Side-chain changes in a helical minibinder against FlgC

Binding a mostly helical protein surface poses a chemical problem: nonpolar side chains must be shielded from water without stranding the charged and polar groups among them. The site studied here, on the flagellar basal-body rod protein FlgC from the Cyanobacteriota/Melainabacteria group, mixed methionines and other hydrophobic residues with glutamate, arginine and lysine. The binder was a 73-residue miniprotein that faced it with two helices.

Target sequence: MGLNRAMDISVSGIEAQRITMELIASNLANINTTRTVYGGPYRRRVPVLSEKSLSFAEELSRAERKLHGGGVEVTEVVEDSSPFQKVYKPGHPDADEQGFVSLPNVDMSTEMVDLMYSSRLYEANITAFNATKKMMQDTLQLP

Starting binder sequence: DAIRRIIELTEQVAPILKKVIPRLEEQEKDSDDDEDDREKISDNIRDAQQLLADIDRYYRRFKKLWKEEEEKQ

All structures were computed, and their implications for binding are predictions that no experiment has tested. Each variant was made from, and compared with, the best design up to that point, called the parent sequence. All changes were in the binder.

Variant 1. The change A2L enlarged a residue at the start of the binder's first helix, where alanine lay against target F129. Predicted binding was essentially unchanged, and the parent sequence was kept. Leucine still touched F129 and also reached target M7 and V11. Extra nonpolar contact at this end of the helix apparently added little.

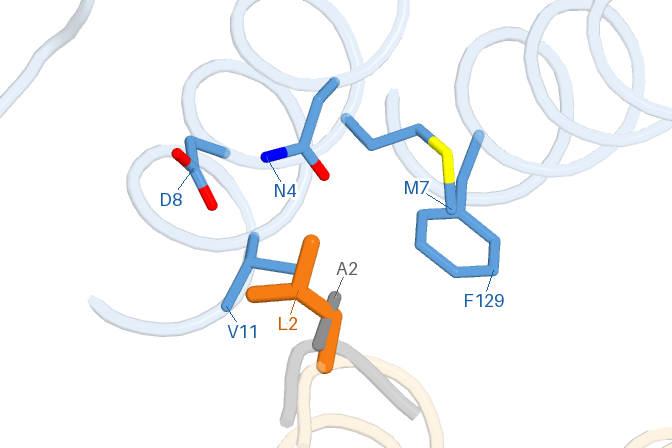
The A2L change beside target M7, V11 and F129, with the old side chain in gray, the new one in orange and target residues in blue. Throughout, dashed lines are the polar contacts of just the one model drawn; the description keeps to bonds found in a majority of the models.

Variant 2. L9A shortened a first-helix side chain that had rested on target I14 and E15. The change had no appreciable predicted effect and was not retained. Alanine lay near target E15 and R18, having lost I14, while binder R5 picked up a contact with E15. The leucine thus seemed dispensable, perhaps because its neighbors partly made up for it.

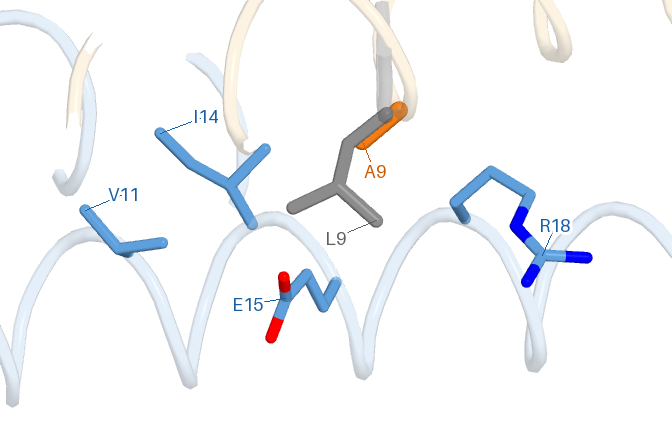
The L9A change with target V11, I14, E15 and R18.

Variant 3. Q27L and N44F replaced two amides with hydrophobic side chains. Binder Q27, in the first helix, had touched target M108, and binder N44, in the second, had touched target M112. The pair gave a predicted gain, and this variant became the parent sequence. L27 kept M108 and added I31 in a target loop, while F44 covered target S109 as well as M112. Flexible, nonpolar methionines mold well around aliphatic and aromatic groups, so the new residues probably suited this patch better than amides that favor water. This variant alone could not apportion the gain between them.

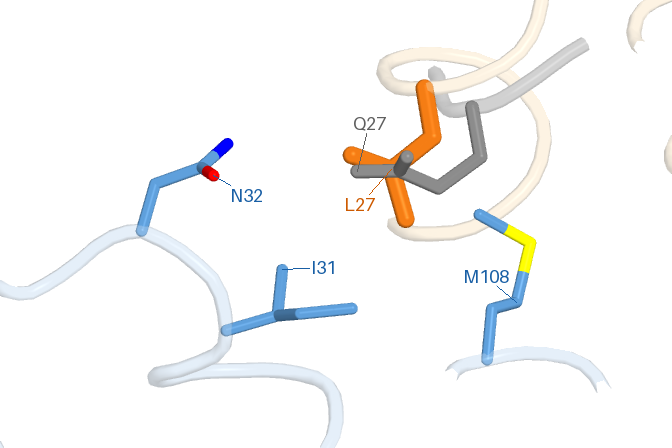
The Q27L change with target I31, N32 and M108.

Variant 4. F62V removed an aromatic ring from the second helix, where it had lain across target I126 and F129. Binding was predicted to stay about the same, so F62 remained. Valine only grazed I126, and elsewhere binder R23 lost its packing against target L28. The contacts did not explain why so much smaller a residue was tolerated.

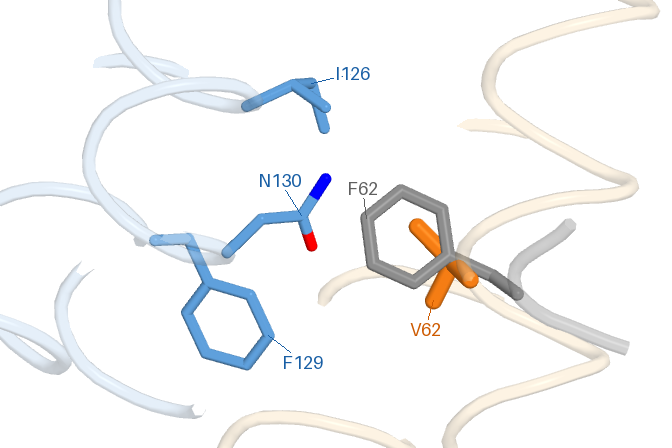
The F62V change with target I126, F129 and N130.

Variant 5. A2V and I6V were combined near the binder's amino terminus. A2 had touched target F129, and I6 had sat among target V11, I14 and F129. Neither a gain nor a loss was predicted, and the parent sequence stood. V2 stayed on F129, while V6 held I14 and F129 but no longer reached V11; the contact between binder R23 and target L28 also lapsed. This region appeared to accept modest shifts in size among nonpolar residues.

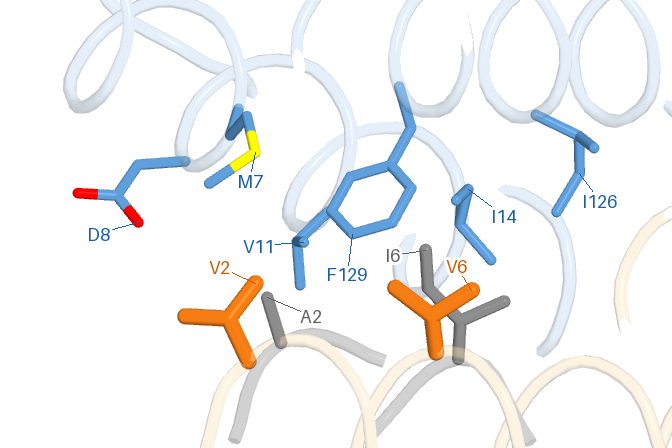
The I6V and A2V changes with target V11, I14 and F129.

Variant 6. T10S and Y58N altered one residue on each binder helix. T10 had formed a hydrogen bond with target Y122, while Y58 had leaned on target Y122 and I126 and formed a hydrogen bond with E123. The predicted effect was neutral, and neither change was adopted. Serine preserved the bond to Y122, as its hydroxyl would allow, but asparagine made only glancing contact with I126. Binder R23 again slipped from target L28. As with F62, a large aromatic residue on this stretch of the second helix seemed to contribute less than its contacts suggested.

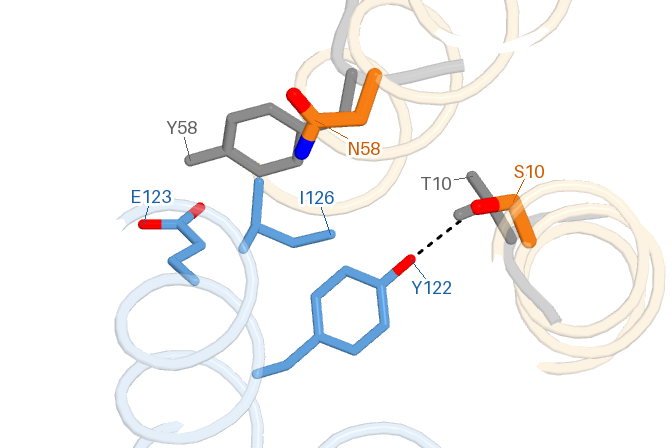
The Y58N and T10S changes with target Y122, E123 and I126.

Variant 7. L51I exchanged leucine for its isomer in the middle of the second helix, where it had contacted target S119. This change was predicted to improve binding greatly and was carried into the parent sequence. Isoleucine engaged target L115 and M116 in addition to S119, although binder R23 lost its packing on target L28. Because the two side chains are the same size, shape was the likely cause. Isoleucine branches closer to the backbone, which apparently placed its carbons where they fitted the target helix more snugly.

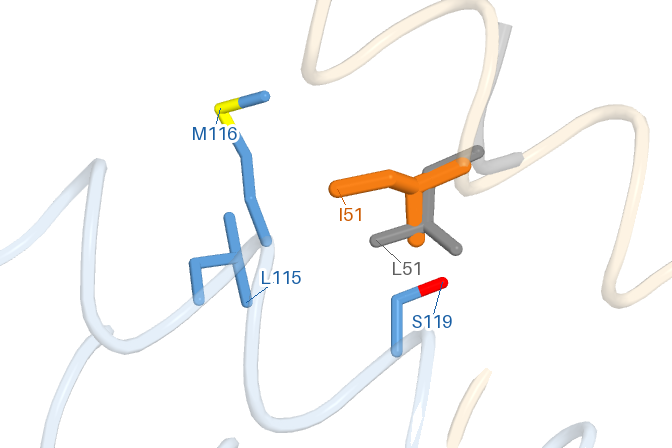
The L51I change with target L115, M116 and S119.

Variant 8. D47G and L65H were both in the second helix, where D47 had lain against target M116 and L65 against target K133. The result was a predicted loss, and the variant was set aside. Glycine made no persistent contact, and histidine merely brushed target K133 and Q137. A new hydrogen bond from binder E69 to Q137 did not make up the difference. Glycine may have uncovered M116 and loosened the helix, or histidine may have matched the lysine's hydrocarbon stem less well than leucine; the effects could not be separated.

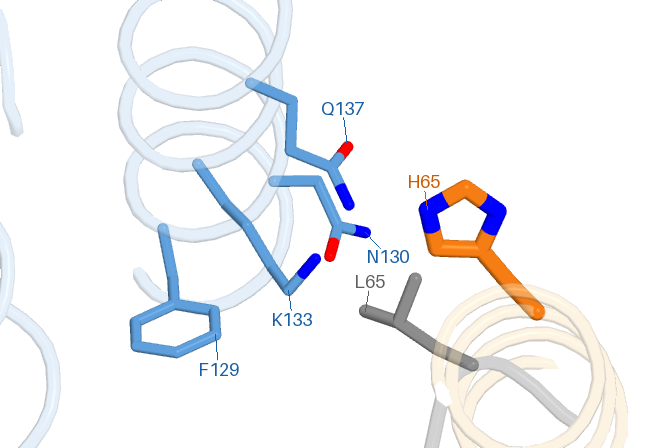
The L65H change with target F129, N130, K133 and Q137.

Variant 9. R23A truncated a first-helix arginine that had rested on target A29 and donated a hydrogen bond to the backbone of target L28. The change was predicted to impair binding, so arginine stayed. Alanine scarcely reached either residue and had no side-chain donor. Arginine probably served by combining a long stem for packing with a polar tip able to satisfy a backbone carbonyl near the end of the target helix.

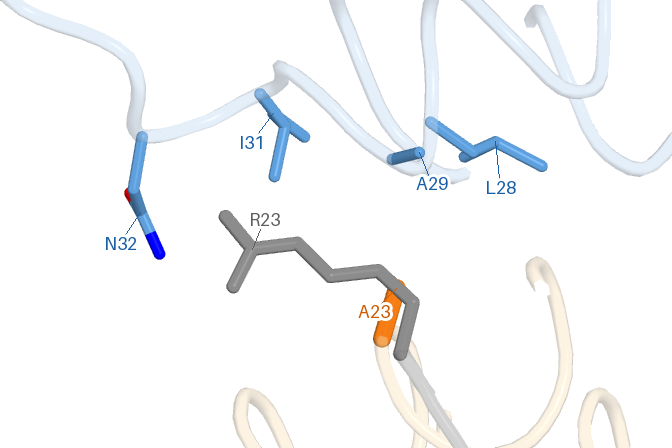
The R23A change with target L28, A29, I31 and N32.

Variant 10. L24W was paired with K72A. Binder L24, in the first helix, had nestled against target M108 and M112, whereas K72, near the carboxyl terminus, had no lasting contact with the target. A large loss was predicted, and both changes were dropped. The binder could not be placed reliably on the target, so no new contacts could be assigned. Crowding of the methionines by tryptophan was the more plausible cause, though a contribution from K72A could not be excluded.

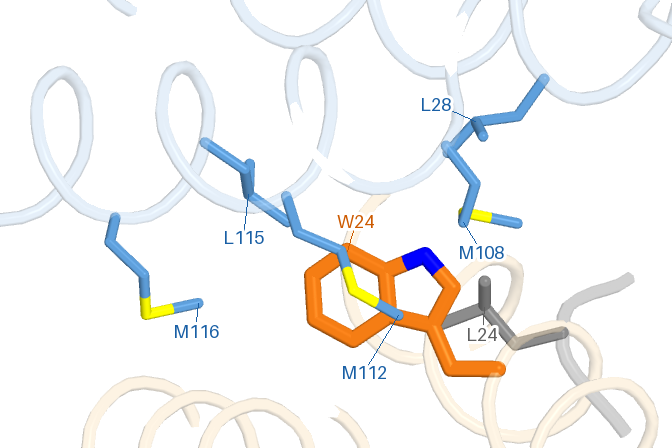
The L24W change with target L28, M108, M112 and L115.

Variant 11. I6S and L24A reduced two hydrophobic residues far apart on the first helix. I6 had contacted target V11, I14 and F129, and L24 had contacted target M108 and M112. Together they were predicted to impair binding severely, and the parent sequence was kept. Again the modeled complex had no dependable arrangement. Removing nonpolar bulk at both places may have left the helix poorly anchored. Position 6 had tolerated valine, but serine was smaller and polar, and neither change here was examined alone.

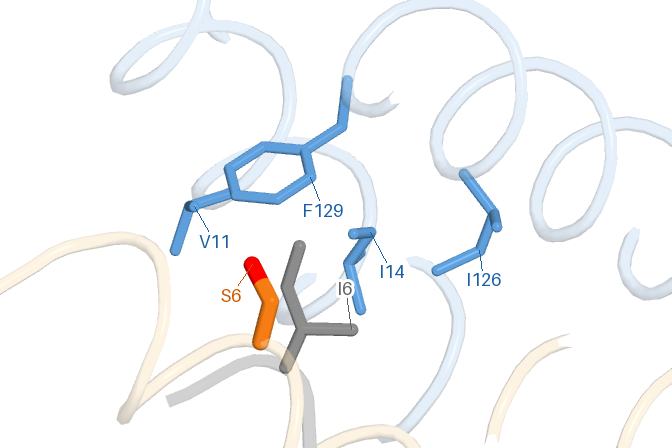
The I6S change with target V11, I14, I126 and F129.

Variant 12. V20I added a carbon to a first-helix residue that lay against target A25. Predicted binding held level, and valine was retained. Isoleucine extended to target L28 and L115 while keeping A25, and binder R23 regained its packing on L28. There was evidently room for the larger side chain, but the added contacts did not translate into a predicted advantage.

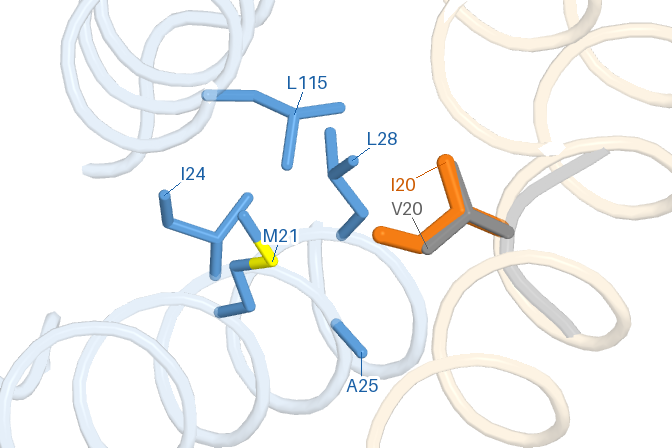
The V20I change with target A25, L28 and L115.

Variant 13. F44L substituted an aliphatic side chain for the second-helix ring, which in this parent sequence spanned target M108, S109 and M112. The predicted loss was large, and F44 was kept. Leucine still touched both methionines but not S109. Contacts gained elsewhere, from binder V20 to target L28 and from binder E69 to target Q137, did not compensate. Hydrophobicity alone therefore seemed insufficient here. The broad, flat ring probably covered the patch more fully, and it can also interact favorably with methionine sulfur.

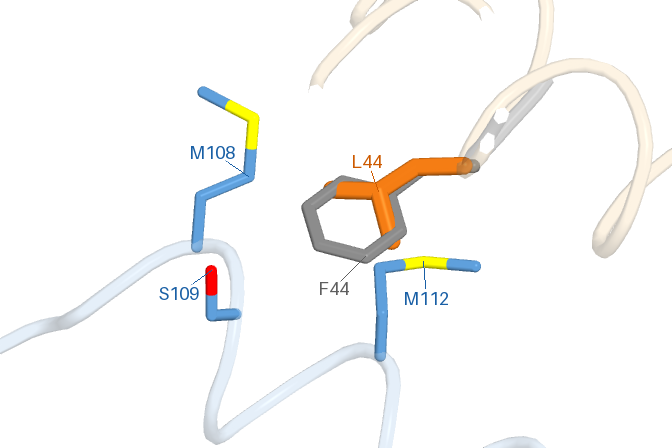
The F44L change with target M108, S109 and M112.

Variant 14. L27A was combined with I51L, a return to the starting residue. Binder L27 had touched target I31 and M108, and binder I51 had touched target L115, M116 and S119. Binding was predicted to be far weaker, and the variant was discarded. Alanine kept M108 but lost I31, and leucine lost M116. Binder E69 also gave up a salt bridge with target K133, while binder V20 gained target L28. Given variant 7, the reversal at position 51 probably explained much of the loss, leaving the share of L27A uncertain.

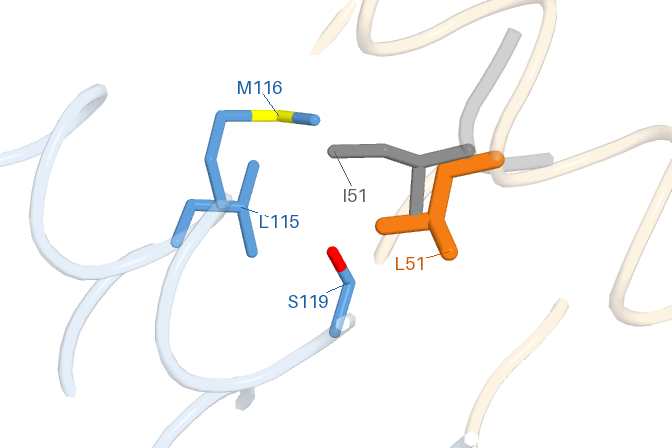
The I51L change with target L115, M116 and S119.

Variant 15. F44L was made together with E69D. Binder F44 had covered target M108, S109 and M112, and E69, late in the second helix, had formed a salt bridge with target K133. The pair brought a large predicted loss and was not carried forward. L44 again missed S109. Aspartate maintained the salt bridge, lay against K133 and formed a hydrogen bond with target Q137, while binder T10, V20 and W66 gained packing on target Y122, L28 and F129, respectively. Since F44L alone had produced a large predicted loss, removal of the ring was a sufficient explanation, and these additions did not offset it.

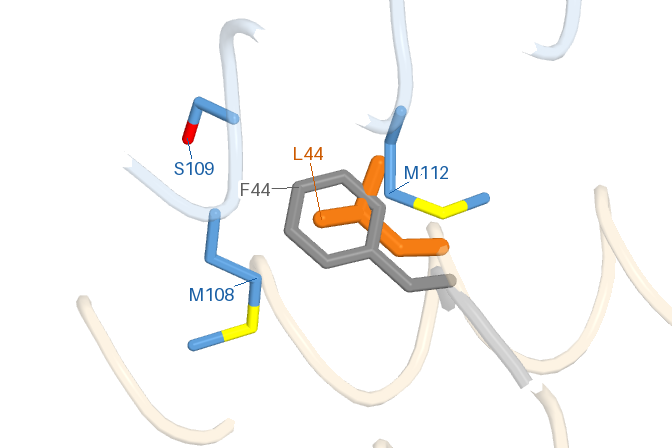
The F44L change with target M108, S109 and M112.

Variant 16. L27K put a charged residue in place of the first-helix leucine that contacted target I31 and M108. A loss was predicted, and leucine remained in the parent sequence. Lysine held on to M108 but not I31, and binder V20 gained a contact with target L28. Like glutamine and alanine before it, lysine failed to engage I31, suggesting that a branched nonpolar side chain was better suited to bridging the target's loop and helix.

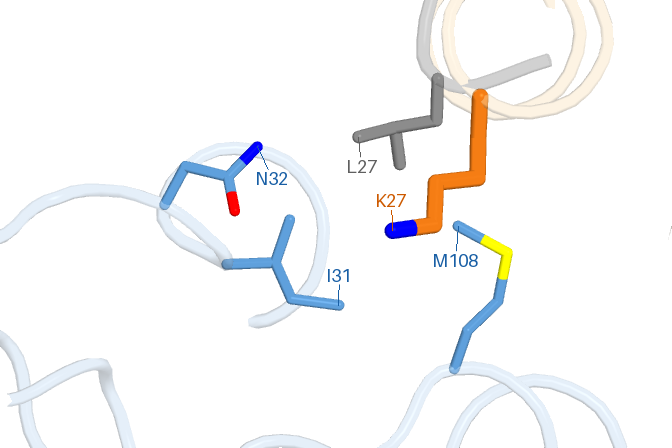
The L27K change with target I31, N32 and M108.

Variant 17. L9I and V13I placed isoleucines on successive turns of the first helix. L9 had touched target I14 and E15, and V13 had touched target R18 and M21. The pair was predicted to improve binding and was adopted. I9 added R18 to the existing contacts, while I13 kept R18 and traded M21 for target Y122. Binder R23 packed on target L28 again, and binder D54 came close to target E123, a potentially unfavorable pairing of like charges. The isoleucines may have fitted better around the hydrocarbon stem of R18 and the neighboring nonpolar residues, but neither could be credited individually.

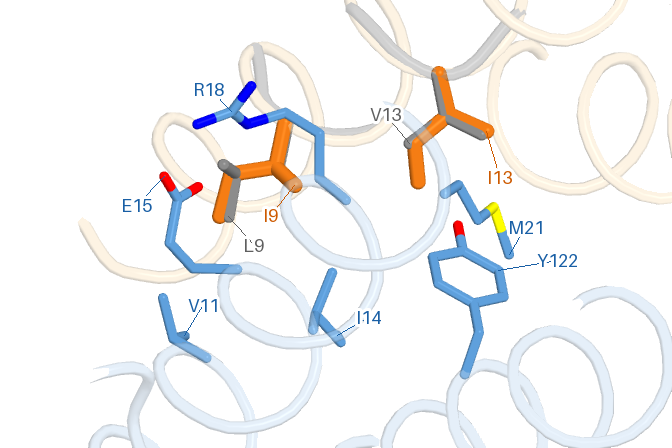
The L9I and V13I changes with target I14, E15, R18, M21 and Y122.

Variant 17 was the best design overall and carried L9I, V13I, Q27L, N44F and L51I. Its interface was modeled with confidence, and its predicted binding was far better than that of the starting design.

Final binder sequence: DAIRRIIEITEQIAPILKKVIPRLEELEKDSDDDEDDREKISDFIRDAQQILADIDRYYRRFKKLWKEEEEKQ

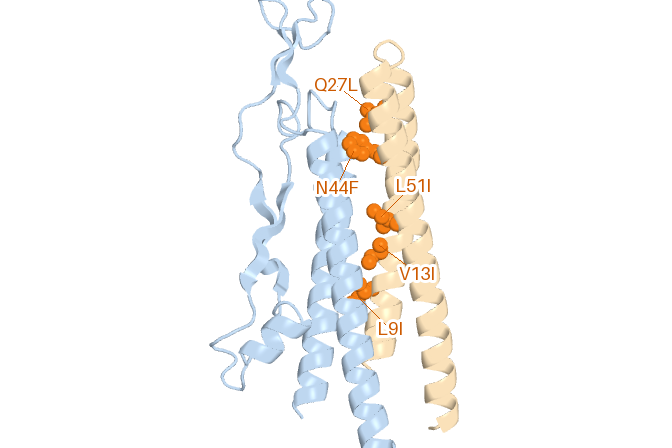
The final complex, with the target in pale blue, the binder in pale orange and side chains that differ from the start as orange spheres.

The predictions favored closely fitted nonpolar side chains on the target surface formed by M108, M112, L115 and M116 and the adjacent I31. The clearest preferences in the binder were for phenylalanine over leucine at position 44 and isoleucine over leucine at 51. Leucine was favored at 27, and arginine at 23, where it bonded to the target backbone. Isoleucines at binder positions 9 and 13 were favored as a pair around target R18. Keeping L24, D47, L65 and a hydrophobic residue at binder position 6 also appeared prudent, although that evidence came from combined changes.

The predictions argued against removing the ring at binder position 44, placing lysine at 27 or truncating R23, and less directly against making position 24 much larger or smaller. Added bulk at binder positions 2 and 20 brought no predicted gain, and smaller residues at 58 and 62 were tolerated. On this target, the computed benefit depended more on side-chain shape at a few positions than on simply adding contacts.